User: Here are a target and a nanobody (VHH) designed against it.

Target: MADWKMEAEIEYCVPCGYANLAAWMTSELFQAAGTAIAISLKPGVAGAFKVTVDNQVLWDKKEQGKSPDVMEAKELKAKVINMLESLTKV

Starting nanobody: EVQLVESGGGLVQPGGSLTLSCAASGFTVSINAWAWYRQAPGKKRELVAGINPGDRPSYMDSVKGRFTISRDNAKNSVYLQMNSLRAEDTAVYYCAAEIFQLGGKTYWGQGTLVTVSS

Computed backbone of the complex, before any changes:
């Protein structure tokens, strides 16, 4: 049985062409946490691109004004790594 | 089998320009994202520029306005136009390519040296 420690959801606008961007984000999150993170893709409302890990919104295009770039993805990965470290340390 | 080959490095005076190129071969799937890293002697490797699947470029603060990343998907290539070069830009520059696959795989080139010296 898989035994993940965190759950991520990536909500994305399908007609905006964000499916490839959402797929890329799954690769970034998996690089950070491997099999410790379960990742779901959710077709969302128009203009949506939102990355949530557990109870924490890491990116919301409606708040940020844009989708994440490579530098911002590196920051998101660092946050996920820190979150995982917190879960595996007592 | 899979290779990334950088080119375009060299010696240039401060204020000069160089164009770095990186060509990918042996990949069976499209490259999702590209990045350029650099490493100066005795320093940690740092992310200089990246371009995501939506063709959105990003840059470290010290190179914004001077460097431009671009890609040509038909040639499986990424470029870094470096203008207004400074001594602190001296480093070995590495290209990195990421494909979508389970596990998220990043491939690295062997590097090309850029020296900015008067």
């Amino acid at each position: 049985m898989a035994d993940w420690k965190m759950e991520a959801e990536i909500e994305y606008c399908v007609p905006c062409g964000y499916a490839n961007l959402a797929a890329w984000m799954t690769s970034e999150l998996f690089q950070a946490a491997g099999t410790a993170i379960a990742i779901s893709l959710k077709p969302g409302v128009a203009g949506a691109f939102k990355v949530t890990v557990d109870n924490q919104v890491l990116w919301d295009k409606k708040e940020q004004g844009k989708s994440p770039d490579v530098m911002e993805a590196k920051e998101l990965k660092a946050k996920v790594i820190n979150m995982l470290e917190s879960l595996t340390k007592v | 089998e899979v290779q990334l080959v950088e080119s375009g490095g060299g010696l240039v005076q401060p204020g000069g320009s160089l164009t770095l190129s990186c060509a990918a071969s042996g990949f069976t799937v499209s490259i999702n994202a590209w990045a350029w890293y650099r490493q100066a002697p005795g320093k940690k490797r740092e992310l200089v520029a990246g371009i995501n699947p939506g063709d959105r470029p990003s840059y470290m603060d010290s190179v914004k306005g001077r460097f431009t990343i671009s890609r040509d998907n038909a040639k499986n290539s990424v470029y870094l136009q470096m203008n207004s070069l400074r001594a602190e830009d001296t480093a070995v520059y590495y290209c990195a390519a990421e494909i979508f696959q389970l596990g998220g795989k990043t491939y690295w080139g062997q590097g090309t040296l850029v020296t900015v010296s008067s």

Where do they meet?

Expert: The target is a bacterial SelT/SelW/SelH family protein. The site combines a helical stretch, from Tyr18 through Trp24 to Gln31, with a loop and helix around Pro68, Asp69 and Met71. The nanobody reaches it with all three CDR loops and framework Leu47. Numbering is sequential along each chain and follows no antibody scheme. Every structure and outcome here is predicted, not measured.

User: What does S58N+Y59I+L102Y do to the nanobody?

Expert: In CDR2, Ser58 rests against target Asp69 and Met71 and hydrogen-bonds to the Met71 backbone, while Tyr59 grazes that methionine. In CDR3, Leu102 lies against target Phe30. The variant is a poorer predicted binder than the start, which remains the parent, meaning the best design so far. No reliable pose emerges, so the loss cannot be traced to any one mutation.

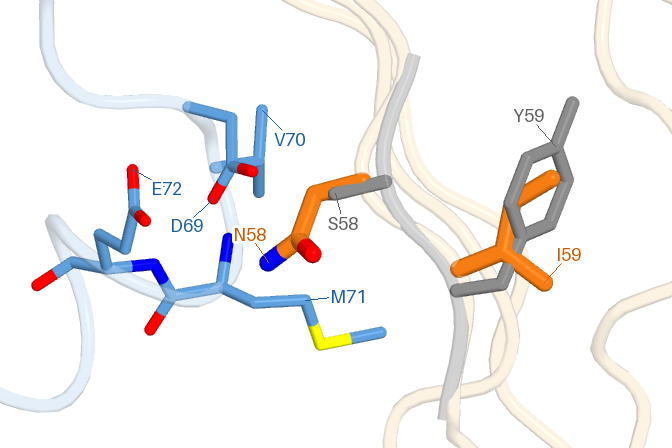
S58N and Y59I overlaid on the parent's pose, with old side chains gray, new ones orange, and target Asp69, Val70, Met71 and Glu72 blue. The close-ups each come from a single predicted structure, whose polar contacts are dashed; the text follows the consensus of the predictions, so the two can differ.

User: How about R56Y+S58I+L102W?

Expert: Besides Ser58 and Leu102, this replaces CDR2's Arg56, which leans on target Lys66 and Asp69. The combination is predicted to weaken binding, and its placement is uncertain. Isoleucine has no hydroxyl to offer the target backbone, which may matter, though either new aromatic ring could also be responsible.

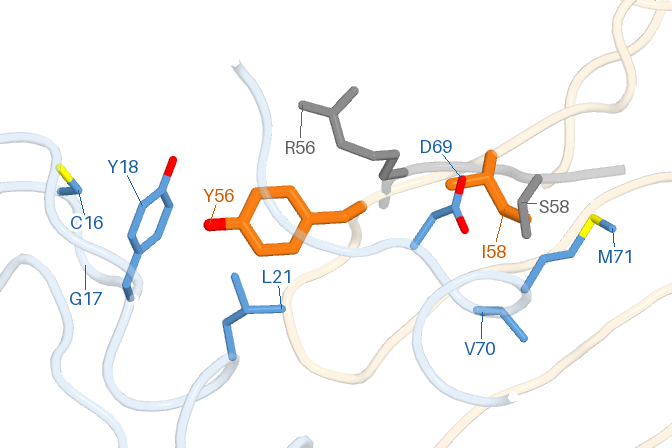
S58I and R56Y with target residues including Tyr18, Leu21, Asp69 and Met71.

User: And S58N+F100V+G104Q?

Expert: Ser58 changes along with two CDR3 residues: Phe100, which covers target Ala23, and Gly104, which skims target Ser27 and Gln31. This variant is inferior by the score. Its contacts are unresolved, but valine may be too short to replace the ring, and glutamine may crowd the space around glycine.

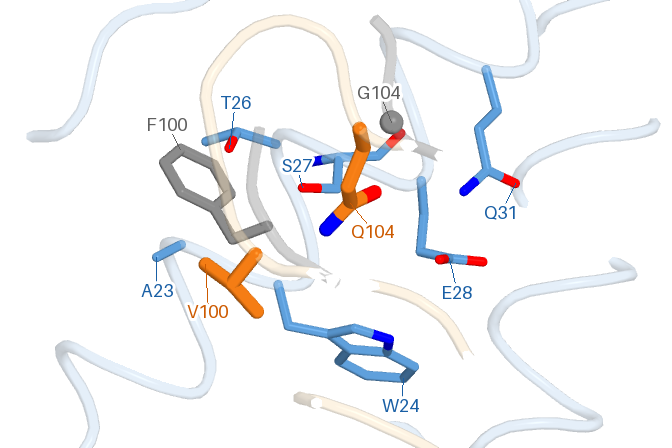
G104Q and F100V overlaid on the parent's pose near target Ala23, Ser27 and Gln31.

User: What happens with N52T+I99V?

Expert: Asn52 in CDR2 sits against target Trp24 and hydrogen-bonds to the backbone of target Pro68. The binder's Ile99 has no lasting contact. The variant is expected to be a weaker binder, with no dependable pose. Asparagine links both halves of the site, and the shorter, branched threonine plausibly cannot, although I99V may contribute.

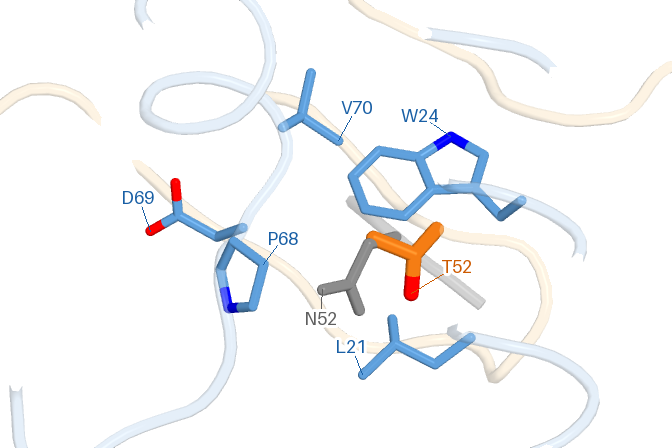
N52T beside target Leu21, Trp24 and Pro68.

User: What about E98D alone?

Expert: Glu98 in CDR3 hydrogen-bonds to target Trp24 and Gln31 but lies near another negative charge, target Glu28. Predicted binding is about unchanged, and the parent stays. Asp98 loses both bonds and remains close to that charge. Meanwhile, binder Pro53 gains contact with target Leu21, and binder Thr106 bonds to target Gln31, perhaps offsetting the losses.

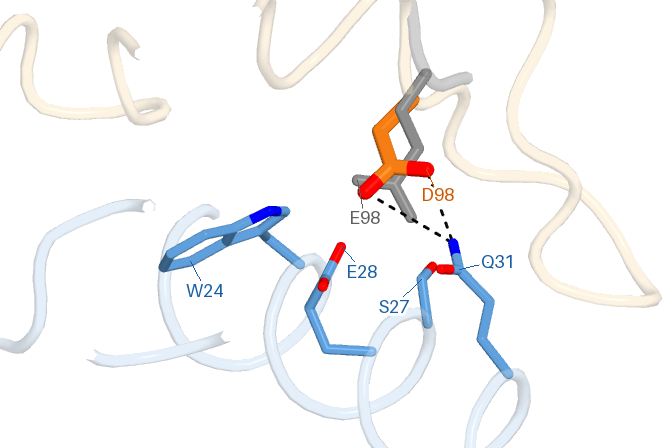
E98D among target Trp24, Ser27, Glu28 and Gln31.

User: How does S58D+Y59R fare?

Expert: It puts charges in place of Ser58, which bonds to the backbone of target Met71, and Tyr59, which brushes the same residue. The pair is predicted to weaken binding. No trustworthy pose shows why, but aspartate could be repelled by target Asp69.

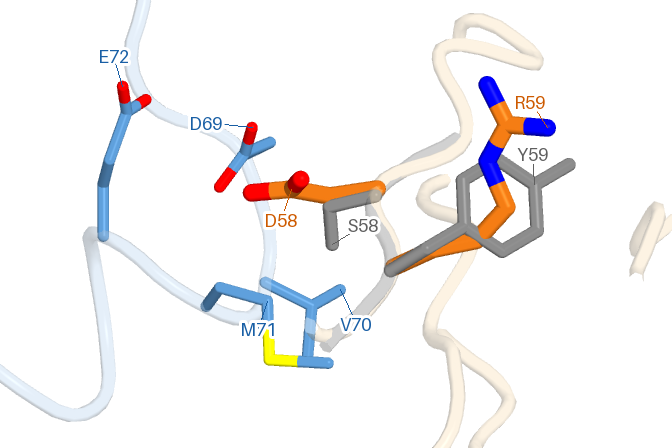
S58D and Y59R overlaid on the parent's pose beside target Asp69, Met71 and Glu72.

User: What comes of N32E+G54L+E98M?

Expert: Asn32 in CDR1 touches target Trp24, Gly54 in CDR2 hardly reaches target Leu21, and Glu98 makes its hydrogen bonds beside target Glu28. This variant is a far better predicted binder and becomes the parent.

Glu32 keeps the Trp24 contact and adds a hydrogen bond to target Ser27. Leu54 nestles against target Tyr18 and Leu21, and Met98 lies along target Ser27, Glu28 and Gln31. Binder Pro53 also gains target Asn20 and Leu21, while binder Arg56 eases off target Asp69. Leucine probably buries a hydrophobic patch, and methionine probably fills space without charge repulsion, but their shares cannot be separated from that of Glu32.

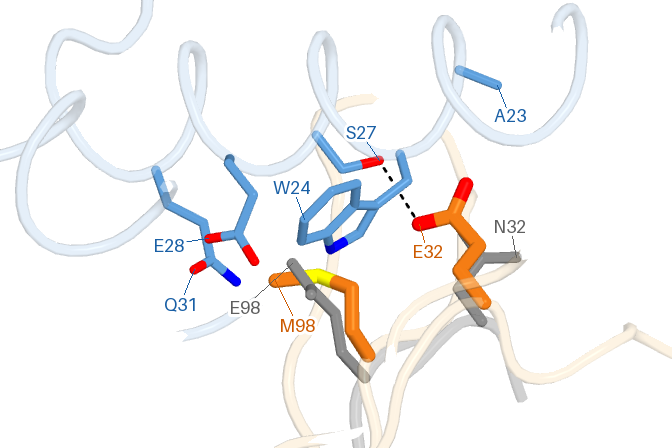
E98M and N32E with target Trp24, Ser27, Glu28 and Gln31.

User: On that parent, what does S58Y+F100Q do?

Expert: Ser58 still holds target Asp69 and Met71, and Phe100 still covers target Ala23. The variant is expected to be a much weaker binder and cannot be placed with confidence. Tyrosine may be too large for the serine's niche, and polar glutamine may be a poor partner for alanine's methyl group.

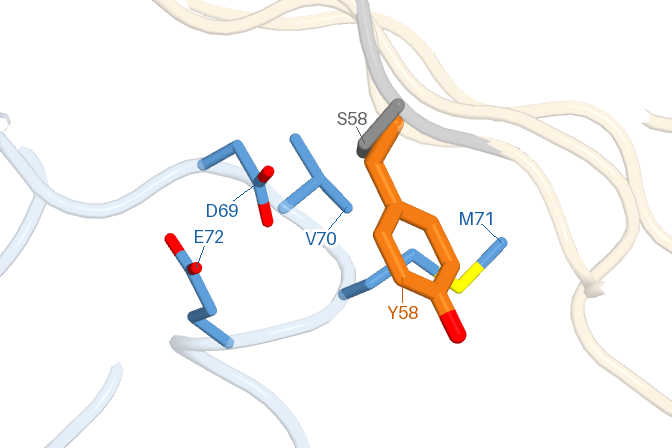
S58Y overlaid on the parent's pose near target Asp69, Val70 and Met71.

User: And E32L+G50R+N52L?

Expert: Glu32 contacts target Trp24 and Ser27, CDR2's Gly50 just reaches target Val70, and Asn52 bridges target Trp24 and Pro68. The result is far inferior by the score, with no settled pose. Leucine side chains cannot form hydrogen bonds, and arginine needs much more room than glycine, so any of the three could be at fault.

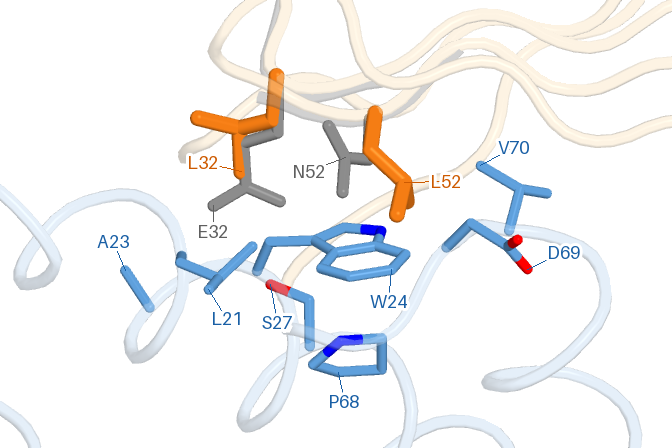
N52L and E32L overlaid on the parent's pose with target Trp24, Ser27 and Pro68.

User: What about R56T by itself?

Expert: In this parent, Arg56 only skims target Lys66, Ser67 and Asp69. The mutation is predicted to strengthen binding and is carried forward. Thr56 merely grazes target Asp69, so the contacts do not explain the gain. Removing a long, flexible, positive side chain near target Lys66 is one possibility.

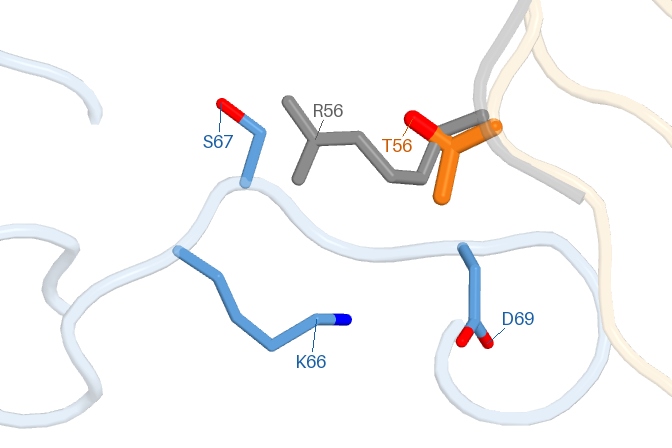
R56T beside target Lys66, Ser67 and Asp69.

User: How does E32K+G50M+F100I compare?

Expert: Glu32 now lies against target Trp24 and hydrogen-bonds to its backbone as well as to target Ser27. Gly50 is near target Val70, and Phe100 is on target Ala23. This is a much poorer predicted binder, and its contacts cannot be assigned. Reversed charge at 32, added bulk at 50 and the lost ring at 100 are all candidate causes.

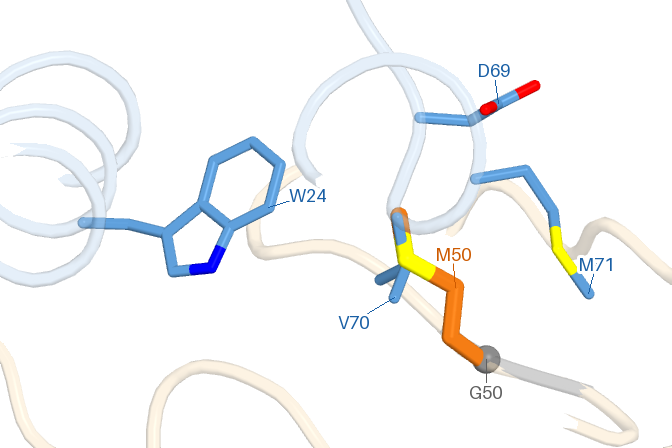
G50M overlaid on the parent's pose near target Trp24, Val70 and Met71.

User: What does S58I+Y59M give?

Expert: Ser58 has its contacts with target Asp69 and Met71, including the backbone bond, and Tyr59 lightly touches that methionine. The variant is inferior by the score. Ile58 keeps Asp69 but loses both the packing and the bond to Met71, and Met59 makes no steady contact. Binder Met60 picks up target Met71, apparently without making up the difference. This suggests that the serine's hydrogen bond matters.

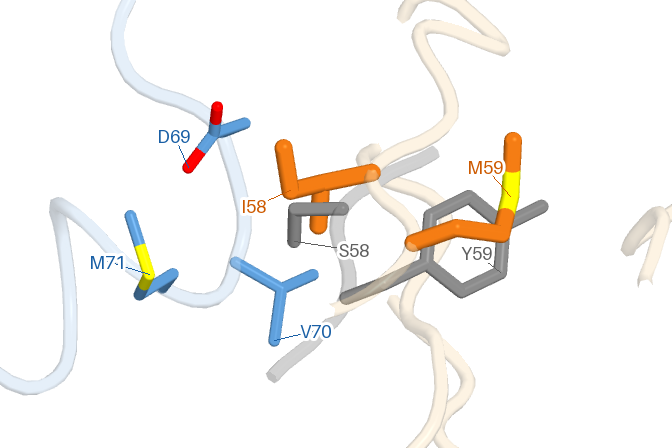
S58I and Y59M with target Asp69, Val70 and Met71.

User: And S30G+T106V?

Expert: Ser30 in CDR1 has no consistent target contact, while Thr106 in CDR3 hydrogen-bonds to target Gln31. The variant is expected to be a stronger binder and becomes the parent. Gly30 likewise makes no steady contact, and Val106 only brushes Gln31. Binder Ile31 gains target Asn20, but Glu32 loses its packing against target Trp24, and binder Pro53 loses target Asn20 and Leu21. These contacts do not account for the gain, though glycine might let CDR1 settle differently.

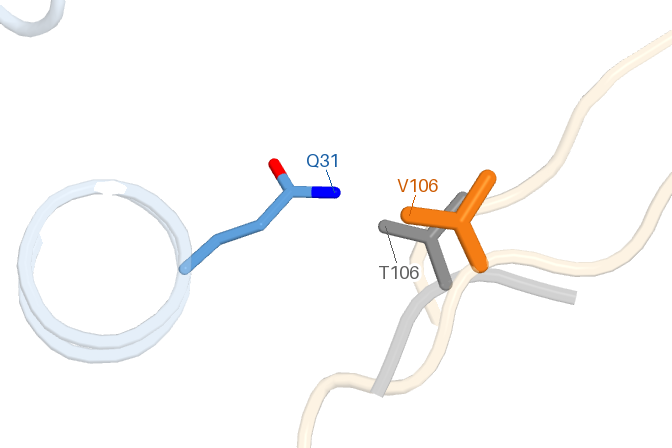
T106V next to target Gln31.

User: What happens with I51V+N52W+M98K?

Expert: Ile51 grazes target Val70, Asn52 spans target Trp24 and Pro68, and Met98 lines target Ser27, Glu28 and Gln31. Together the mutations are predicted to weaken binding greatly, leaving no reliable pose. Lysine could in principle pair with Glu28, but any benefit may be outweighed by burying its charge or by forcing tryptophan into asparagine's place.

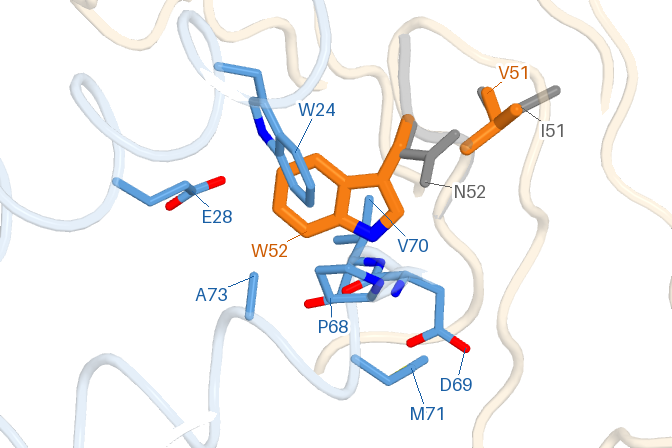
N52W and I51V overlaid on the parent's pose with target Trp24, Pro68 and Val70.

User: How about P53M alone?

Expert: Pro53 in CDR2 presses against target Trp24. The variant is a far poorer predicted binder, and here a single mutation is responsible. The new contacts are uncertain, but proline probably both shapes the loop and offers tryptophan a compact surface, which flexible methionine would struggle to match.

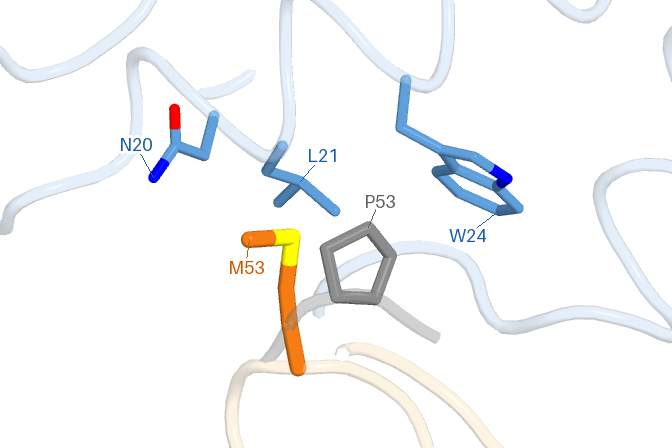
P53M near target Asn20, Leu21 and Trp24.

User: And G50F?

Expert: Gly50 makes only glancing contact with target Val70. With phenylalanine, the nanobody is expected to be a much weaker binder, and no clear pose emerges. The likely reason is a lack of room, which would also fit the variants carrying arginine or methionine here. A light contact need not mean there is a cavity to fill.

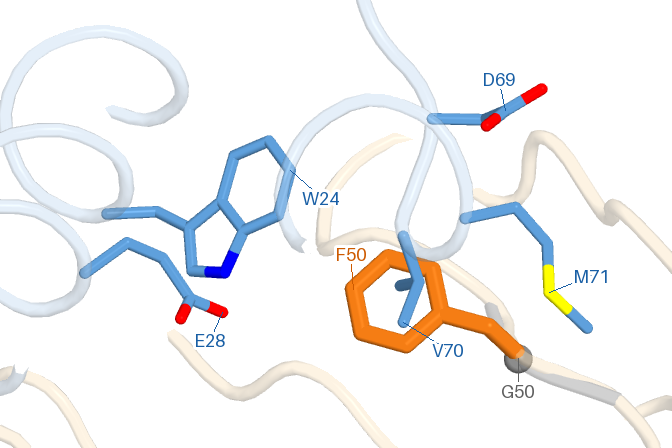
G50F overlaid on the parent's pose among target Trp24, Glu28, Val70 and Met71.

User: What does N52F+V106G do?

Expert: Asn52 touches target Trp24 and bonds to the backbone of target Pro68, while Val106 skims target Gln31. The variant is far inferior by the score and has no dependable placement. Phenylalanine's ring cannot supply that bond, a plausible cause given the other replacements at 52, though Gly106 could also loosen CDR3.

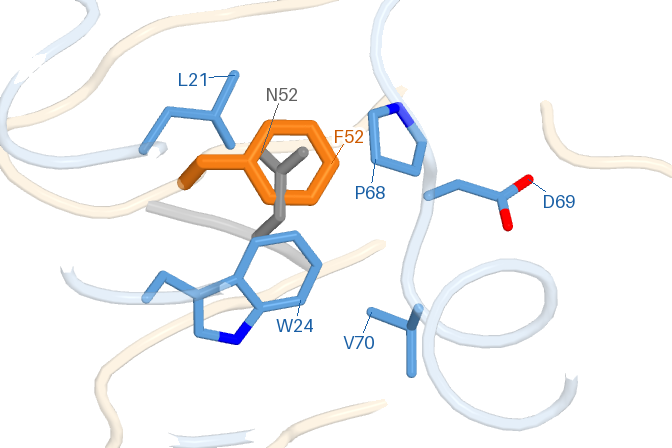
N52F beside target Leu21, Trp24 and Pro68.

User: Which design ranks highest overall?

Expert: The one carrying S30G+N32E+G54L+R56T+E98M+T106V. It is a far better predicted binder than the start, and its interface is modelled with confidence.

Final nanobody: EVQLVESGGGLVQPGGSLTLSCAASGFTVGIEAWAWYRQAPGKKRELVAGINPLDTPSYMDSVKGRFTISRDNAKNSVYLQMNSLRAEDTAVYYCAAMIFQLGGKVYWGQGTLVTVSS

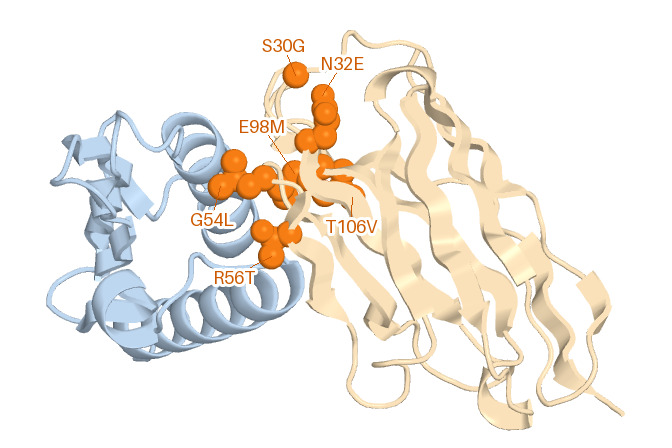
The whole final complex, with the target pale blue, the binder pale orange, and side chains that differ from the start as orange spheres.

User: So what does this target want from a binder?

Expert: The predictions favor compact side chains around target Trp24, supplied by binder Ala33, Asn52 and Pro53. They also favor small polar residues that bond to the target backbone: Asn52 to Pro68, and Ser58 to Met71. Every variant replacing either ranks lower, though always with other mutations present.

Around that core, they favor nonpolar packing: binder Leu54 on target Tyr18 and Leu21, Leu47 on target Met71, Phe100 on target Ala23, Ile31 on target Asn20, and uncharged Met98 along target Ser27, Glu28 and Gln31. Glu32, Leu54 and Met98 are supported only as a group, as are Gly30 and Val106, whereas threonine outranks arginine at 56 on its own.

They argue against bulk at binder positions 50, 52 and 58, against giving up Pro53 and, more tentatively, against losing the Phe100 ring or placing an acidic side chain beside target Glu28.